# Mutating a minibinder against FliD

The target was the flagellar hook-associated protein FliD from Gammaproteobacteria.

Target sequence: MDDSAAYGDYYQWGRAKDGHQSSTSSGTQTPSSGIVSGNSEFIYGRGDWTTADSSGALRIAAWADGGKNDICPAGFSVPTKVDLDAETSNITDLSSAASSFLRIPASGFRDNSSNSSRLLNQGDAALLWARNIVLGRSDYSHVLSIKPPRGFSGGAVIGEYQRTSGLNVRCIRDKI

Starting binder sequence: MLEYRGGEVNEERQTVRFQDEDGITQTYKVENLRILEETPERTVVEFTYRGRTYTVVFRYERRR

Predicted starting complex, target first:
């Protein structure tokens, strides 16, 4: 499994590989009016990068294998949280993530706040998008968060994060 | 003592839910959850997670 394909890329949730995912893309605070943005800028300063599809249902479909925003090779998909839970059941920290079958690097994330060019926590966190919305919470989608333990917290936990955050994606082979 | 900004405690579901320092909201299913203190400024809870017992403070910012 080649994890380097997404290592330098930081995708906004449900968005196509349109150039924004480059760690050096320019930023804008102007949200897209659709789920296909038509530009290459990282859209920051809000919880969601588009004014369309507030539920996220269209982007779940768009990010599916063969969907209009699909960023994975044919036969692979952006995983659901169920897929990630199944594939990461033995991952407890950054070391076990990096040595796992998925080879999950501590990529960190790209900040969605007022300074959109910042990459944070590289080497200190692995954050991967899941192809899931958070029911009852617009602007959020599910993420696999892997961090060093801090008391009871940390480790590998499915969380919720704003859709404008730039996160890695780990494509997983489609099940038969 | 472990402290987190904000947080939701659900004794019925036995969960603690909080936003971490990076803005990621995480929910933990715990055991033996008890609220030890609950004020507008903070909630102090005790629970067991993965075989260890923790005392955790969730602090709240004034909203209005």
């Amino acid at each position: 499994m080649d994890d380097s394909a997404a290592y330098g890329d930081y995708y906004q949730w449900g968005r196509a590989k349109d150039g924004h995912q480059s760690s050096t893309s320019s930023g804008t605070q102007t949200p897209s009016s659709g789920i296909v943005s038509g530009n290459s800028e990282f859209i920051y300063g809000r919880g969601d990068w588009t004014t369309a599809d507030s539920s996220g249902a269209l982007r779940i479909a768009a990010w599916a294998d063969g969907g209009k925003n699909d960023i994975c090779p044919a036969g692979f998909s952006v995983p659901t949280k169920v897929d990630l839970d199944a594939e990461t059941s033995n991952i407890t920290d950054l070391s076990s993530a990096a040595s796992s079958f998925l080879r999950i690097p501590a990529s960190g994330f790209r900040d969605n706040s007022s300074n959109s060019s910042r990459l944070l926590n590289q080497g200190d966190a692995a954050l991967l998008w899941a192809r899931n919305i958070v029911l009852g919470r617009s602007d959020y989608s599910h993420v696999l968060s892997i961090k060093p333990p801090r008391g009871f917290s940390g480790g590998a936990v499915i969380g919720e994060y704003q859709r404008t955050s730039g996160l890695n994606v780990r494509c997983i082979r489609d099940k038969i | 003592m472990l402290e987190y900004r904000g947080g939701e405690v659900n004794e019925e579901r036995q969960t603690v839910r909080f936003q971490d320092e990076d803005g990621i909201t995480q929910t933990y299913k715990v055991e033996n959850l008890r609220i030890l203190e609950e004020t507008p400024e903070r909630t102090v809870v005790e629970f067991t997670y993965r075989g260890r017992t923790y005392t955790v403070v969730f602090r709240y910012e004034r909203r209005r």

All structures and binding effects were predicted from computer models, not measured.

## Asp20 to Tyr

In the starting design, which served as the first template, binder Asp20 formed a salt bridge with target Lys147. Replacing it with Tyr was predicted to be very harmful. No reliable binding mode emerged, perhaps because a bulky, neutral ring could not replace the charge pair.

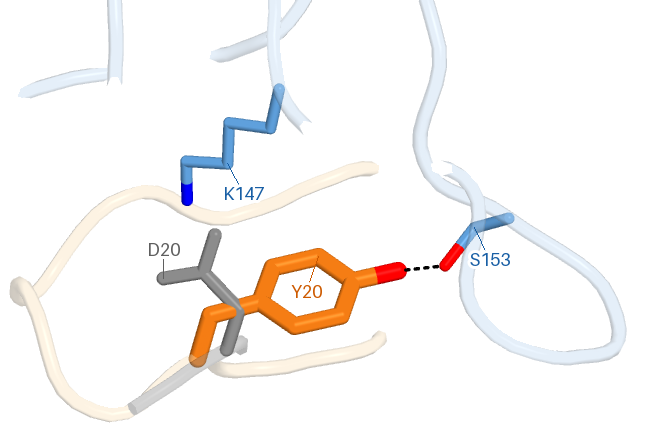
Asp20 to Tyr near target Lys147 and Ser153, with the old side chain gray, the new one orange and target residues blue. These views use one predicted model apiece and draw its polar contacts as dashes; the text goes by what most predictions agree on, which may be fewer bonds.

## Gln19 to Arg

Binder Gln19, on the third strand, only grazed target Tyr140. The Arg variant scored far below the template and could not be placed with confidence. So slight an original contact did not explain the loss.

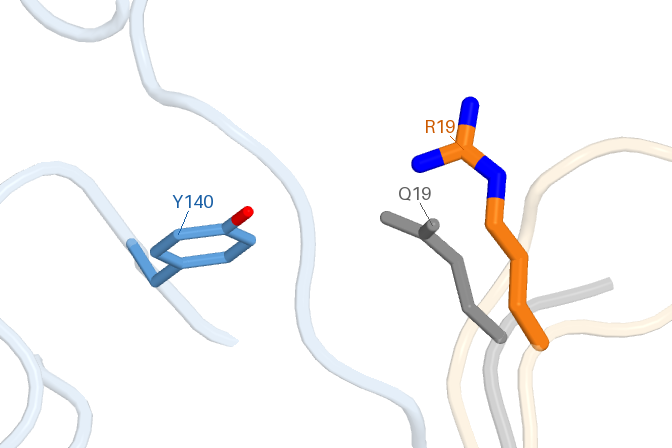
Gln19 to Arg near target Tyr140, with the variant laid onto the template's pose.

## Tyr4 to Phe, Thr25 to Val and Phe47 to Arg

Binder Tyr4 and Phe47 lay against target Phe152, and Tyr4 hydrogen-bonded to Ser153. Binder Thr25 hydrogen-bonded to target Arg137 and paired backbones with Glu160. Together the mutations were predicted to impair binding, and the pose became uncertain. Removing two hydroxyls or putting charge beside Phe152 could have been responsible.

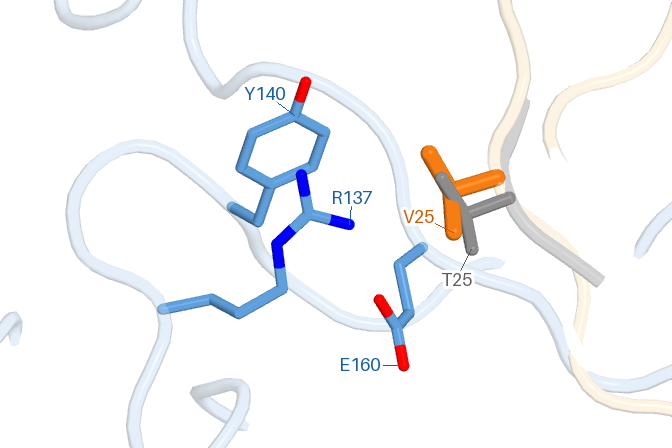
Thr25 to Val near target Arg137, Tyr140 and Glu160.

## Tyr49 to Arg

Binder Tyr49, on the sixth strand, rested on target Phe152. With Arg there, the predicted effect was positive, and this variant became the template. Arg49 hydrogen-bonded to the target backbone at Phe152 and Gly154, while binder Arg50 gained backbone bonds from Gly151 to Ser153. Long hydrogen-bond donors probably suited the exposed carbonyls of this glycine-rich loop.

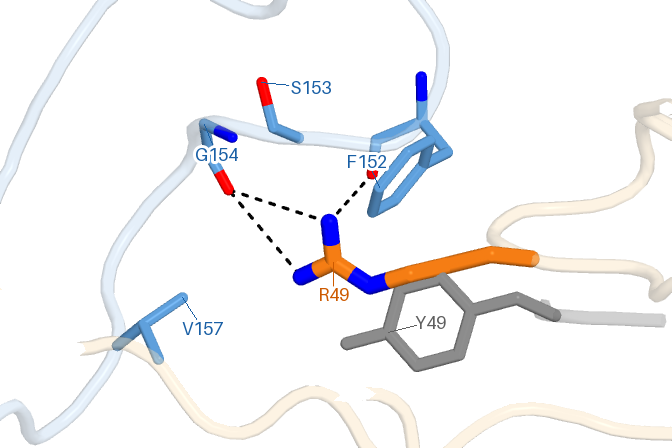
Tyr49 to Arg near target Phe152, Ser153, Gly154 and Val157.

## Tyr4 to Phe and Gly23 to Glu

Binder Tyr4 still touched target Phe152 but no longer bonded to Ser153, and binder Gly23 brushed target Glu160 and Tyr161. The pair was predicted to be harmless but no improvement, so the template stayed. Phe4 preserved the packing and Glu23 hardly reached the target, suggesting that the Tyr4 hydroxyl was dispensable here.

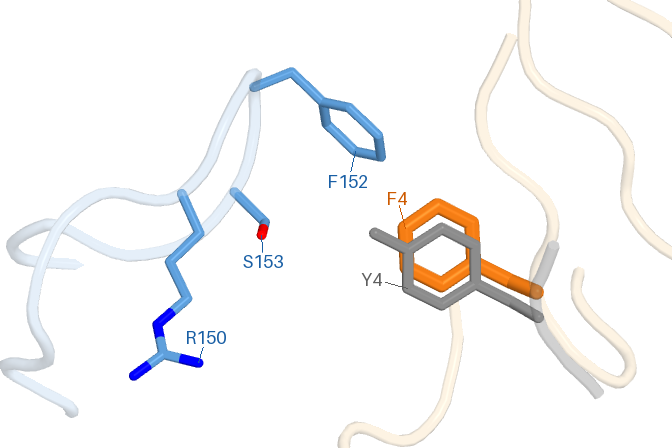
Tyr4 to Phe near target Arg150, Phe152 and Ser153.

## Tyr4 to Glu and Tyr54 to Trp

Both binder tyrosines contacted target Phe152, and Tyr54 also lay against Gly151 and bonded to its backbone. This variant scored above the template and replaced it. Glu4 still touched Phe152, while Trp54 covered Gly151 and Phe152 without the hydrogen bond. The broader ring may have fitted the loop better, although neither mutation was tested alone.

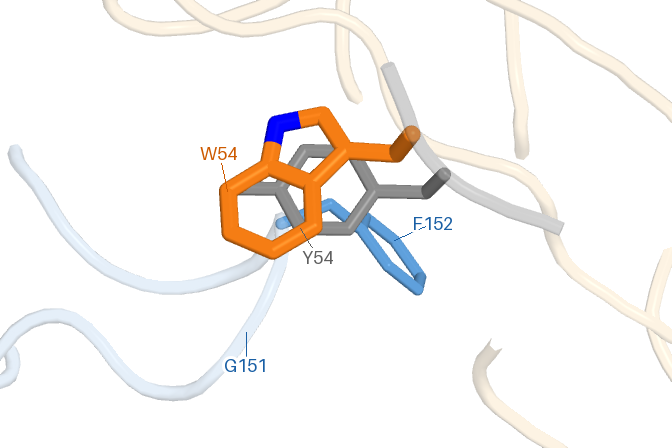
Tyr54 to Trp near target Gly151 and Phe152.

## Ile24 to Val

Binder Ile24, on the fourth strand, nestled against target Leu127 and Tyr161. Shortening it to Val was expected to hurt. Both partners remained in contact, but with one carbon fewer, Val probably filled the hydrophobic site less completely.

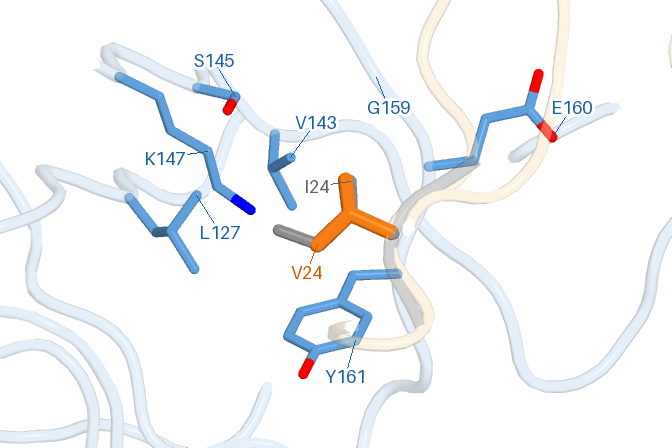
Ile24 to Val near target Leu127, Val143 and Tyr161.

## Asp20 to Trp, Tyr28 to Phe and Arg50 to Gln

Binder Asp20 paired with target Lys147, and binder Tyr28 lay across target Phe152, Ser153 and Val157. Binder Arg50 touched target Pro149 and bonded to the Gly151 and Ser153 backbone. The predicted effect was strongly negative, leaving no dependable pose. This echoed the earlier aromatic replacement of Asp20, though the other mutations may have contributed.

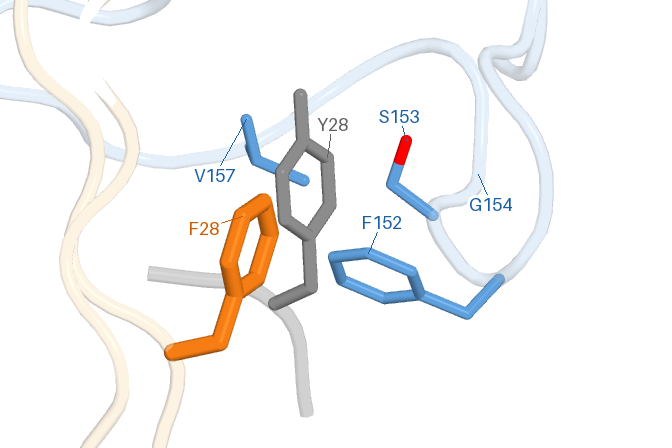
Tyr28 to Phe near target Phe152, Ser153, Gly154 and Val157.

## Ile24 to Trp

Here binder Ile24, seated between target Leu127 and Tyr161, was enlarged. The variant scored far below the template. Trp24 contacted target Phe109 and Tyr161 but not Leu127, and binder Asp22 lost its hold on Phe109 and the Tyr161 backbone. The indole was apparently too large for the site and disturbed its neighbor.

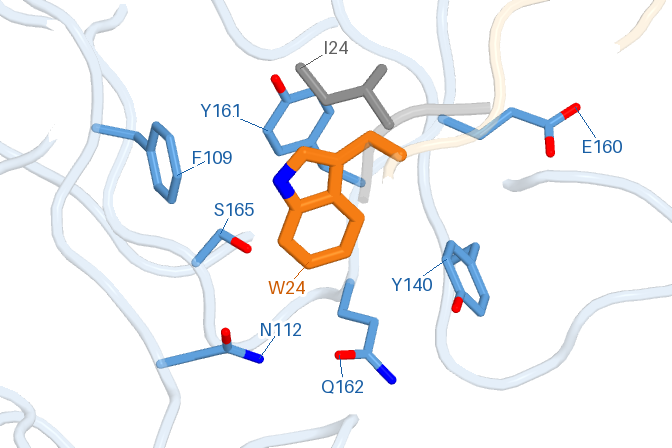
Ile24 to Trp near target Phe109, Glu160 and Tyr161.

## Leu2 to Phe and Asp22 to Ser

Binder Leu2 touched target Gly151. Binder Asp22, in a loop, contacted target Phe109, hydrogen-bonded to Asn121 and the Tyr161 backbone, and formed a salt bridge with Lys147. The combination was predicted to be harmful. Phe2 additionally reached Phe152, and Ser22 kept everything except the salt bridge, making the missing charge a plausible cause.

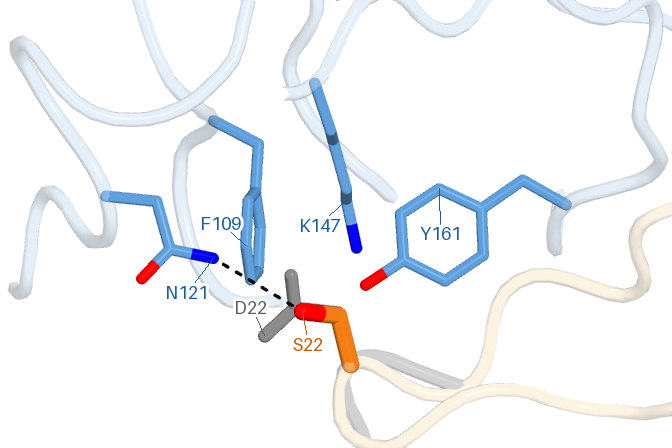
Asp22 to Ser near target Phe109, Asn121, Lys147 and Tyr161.

## Val16 to Ile, Asp22 to Met and Phe47 to Asn

Binder Val16 skimmed target Phe152, binder Phe47 pressed against it, and binder Asp22 engaged target Asn121 and Lys147. These mutations were predicted to impair binding severely. The binder shifted, and neither Ile16 nor Asn47 held a steady contact. Met22 spread over target Phe109, Ala125 and Leu127, but that packing apparently could not offset the losses.

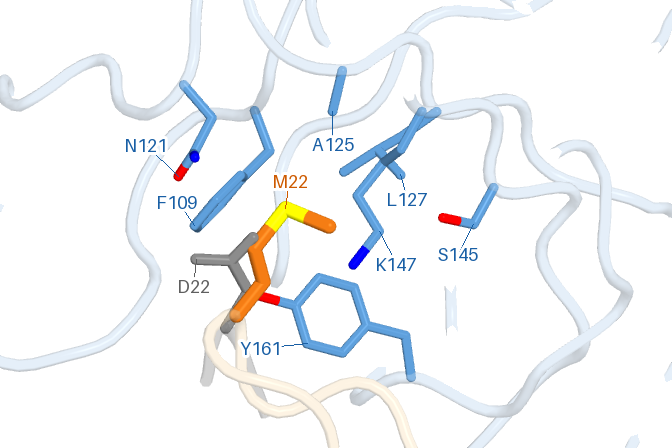
Asp22 to Met near target Phe109, Asn121, Leu127 and Lys147.

## Ile24 to Ala, Arg49 to Asn and Arg50 to Leu

Binder Ile24 contacted target Leu127 and Tyr161, while the two binder arginines bonded to the target backbone between Gly151 and Gly154. The variant scored well below the template. Ala24 lost Leu127, Asn49 bonded only to Phe152, and Leu50 offered packing without hydrogen bonds. Both regions of the interface probably suffered.

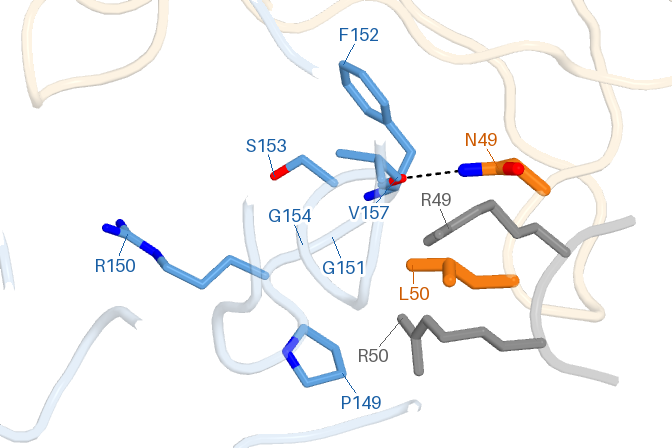
Arg49 to Asn and Arg50 to Leu near the target loop from Pro149 to Gly154.

## Thr25 to Asn, Arg49 to His and Arg50 to Asn

Binder Thr25 hydrogen-bonded to target Arg137, and both binder arginines gripped the backbone around target Phe152. The predicted effect of replacing all three was negative. Asn25 kept the backbone pairing with target Glu160 but lost Arg137. His49 merely rested on Phe152 and Asn50 hardly reached it, suggesting that both were too short to make the loop's hydrogen bonds.

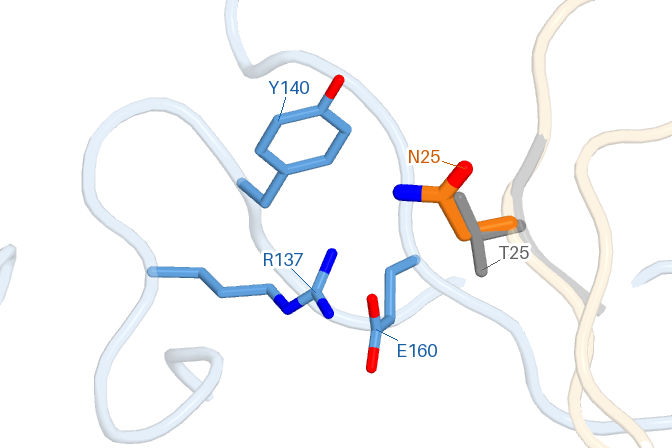
Thr25 to Asn near target Arg137, Tyr140 and Glu160.

## Phe18 to Lys, Phe47 to Leu and Arg50 to Tyr

Binder Phe18 and Phe47 both leaned on target Phe152, while binder Arg50 touched target Pro149 and bonded to the nearby backbone. The set was predicted to improve binding and became the template. Lys18 made little contact, but Leu47 retained Phe152. Tyr50 covered target Pro149, Phe152 and Ser153 and bonded to the backbone from Ser153 to Gly155. Binder Glu21 also gained a salt bridge with target Lys147. Combining a ring with hydrogen bonding may have suited the loop, although Tyr50 was not tested alone.

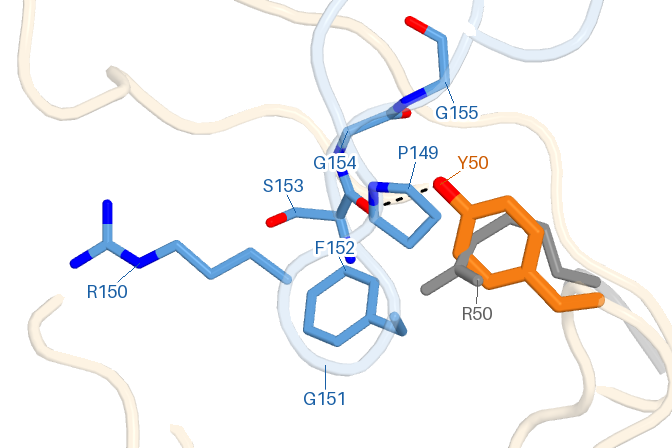
Arg50 to Tyr near the target loop from Pro149 to Gly155.

## Arg17 to Gln, Ile24 to Ala and Val56 to Ala

Binder Arg17 formed a salt bridge with target Glu160, despite lying near target Arg137. Binder Ile24 contacted target Leu127, Gly159 and Tyr161, and binder Val56 met target Phe152. The mutations were expected to hurt considerably. Ala56 retained its contact, but Gln17 lost the salt bridge and Ala24 reached only Tyr161, again suggesting an underfilled site.

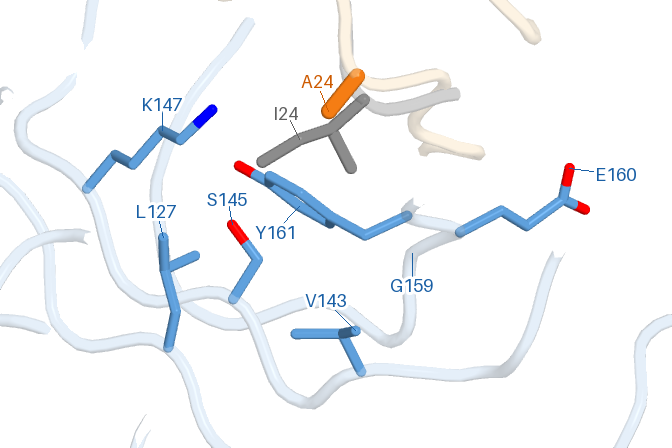
Ile24 to Ala near target Leu127, Gly159 and Tyr161.

## Asp22 to Ser

Binder Asp22, still paired with target Lys147, was now mutated alone. The variant scored below the template. Ser22 preserved the contacts with target Phe109, Asn121 and Tyr161 but not the salt bridge, strengthening the inference that this position needed its negative charge.

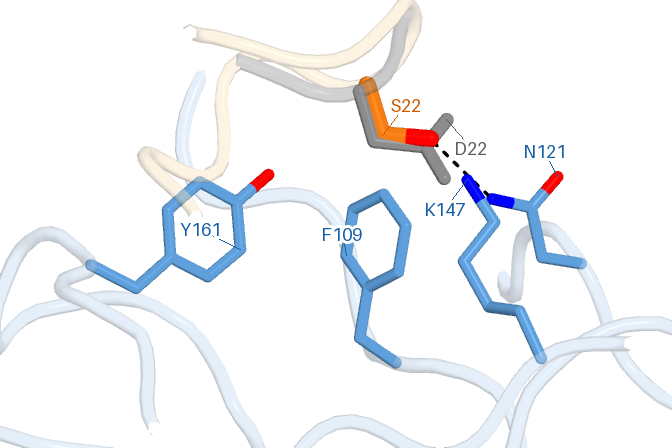
Asp22 to Ser beside target Phe109, Asn121, Lys147 and Tyr161.

## Arg17 to Glu and Glu21 to Asn

Binder Arg17 paired with target Glu160, and binder Glu21 with target Lys147 and Arg150. The double mutation was predicted to be highly harmful. Glu17 gained a salt bridge to target Arg137 but now faced the like charge of Glu160, while Asn21 lost both bridges. Neighboring binder residues Asp22 and Ile24 also shed contacts, so the disruption seemed to spread.

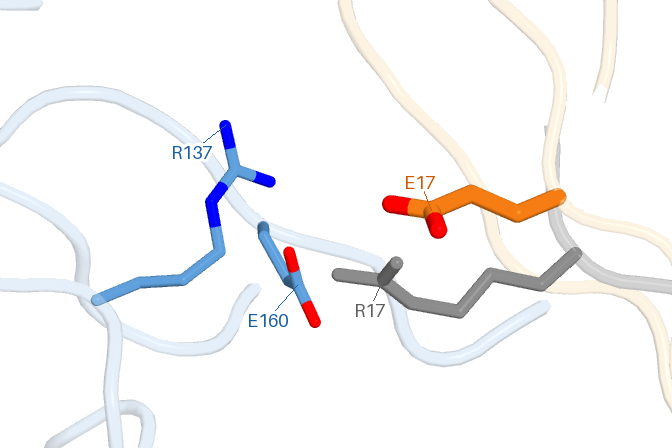
Arg17 to Glu near target Arg137 and Glu160.

## Ile24 to Ser and Leu47 to Ile

Binder Ile24 sat against target Leu127, Gly159 and Tyr161, and binder Leu47 against target Phe152. This variant was predicted to impair binding and was set aside. Ile47 kept its contact. Ser24 hydrogen-bonded to target Lys147 but lost Leu127 and Gly159, probably a poor exchange for hydrophobic packing.

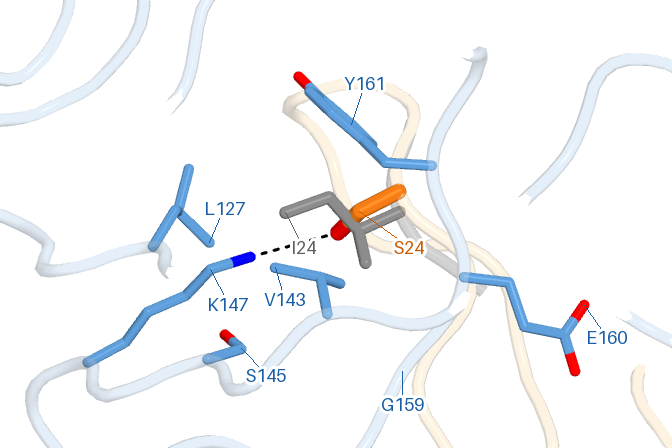
Ile24 to Ser near target Leu127, Lys147, Gly159 and Tyr161.

## The resulting design

The best design carried Tyr4 to Glu, Phe18 to Lys, Phe47 to Leu, Tyr49 to Arg, Arg50 to Tyr and Tyr54 to Trp. It scored far above the starting binder, with a confidently predicted interface.

Final binder sequence: MLEERGGEVNEERQTVRKQDEDGITQTYKVENLRILEETPERTVVELTRYGRTWTVVFRYERRR

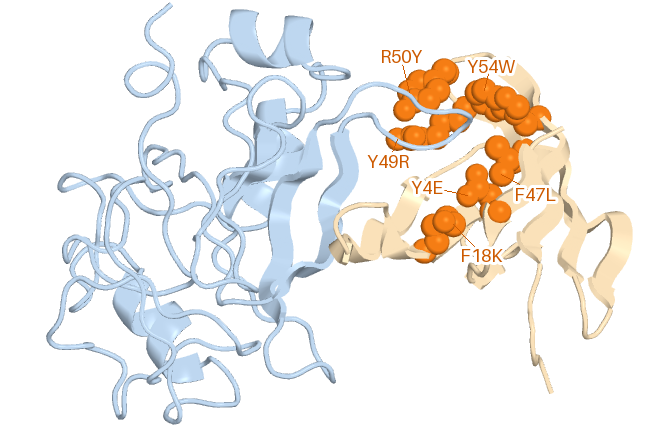
The final complex, with the target pale blue, the binder pale orange and mutated side chains as orange spheres.

## What the predictions favor

Around target Phe152, the predictions favor nonpolar packing from binder Tyr28, Leu47, Trp54 and Val56, together with long side chains that hydrogen-bond to the loop backbone. Arg49 has the most direct support, whereas Tyr50 and Trp54 arrived with other mutations.

Near target Lys147, they favor acidic residues at binder positions 20, 21 and 22. Beside this cluster, position 24 needs a medium-sized hydrophobic side chain for target Leu127 and Tyr161, and Ile scored above every alternative tried. Binder Thr25, which pairs backbones with target Glu160 and bonds to Arg137, appears worth keeping, as does Arg17 opposite Glu160.

The predictions disfavor neutralizing the acidic cluster, shrinking or greatly enlarging Ile24, shortening positions 49 and 50 together, and placing Arg at position 19. Variants with polar residues at position 47 also scored lower, though always alongside other mutations.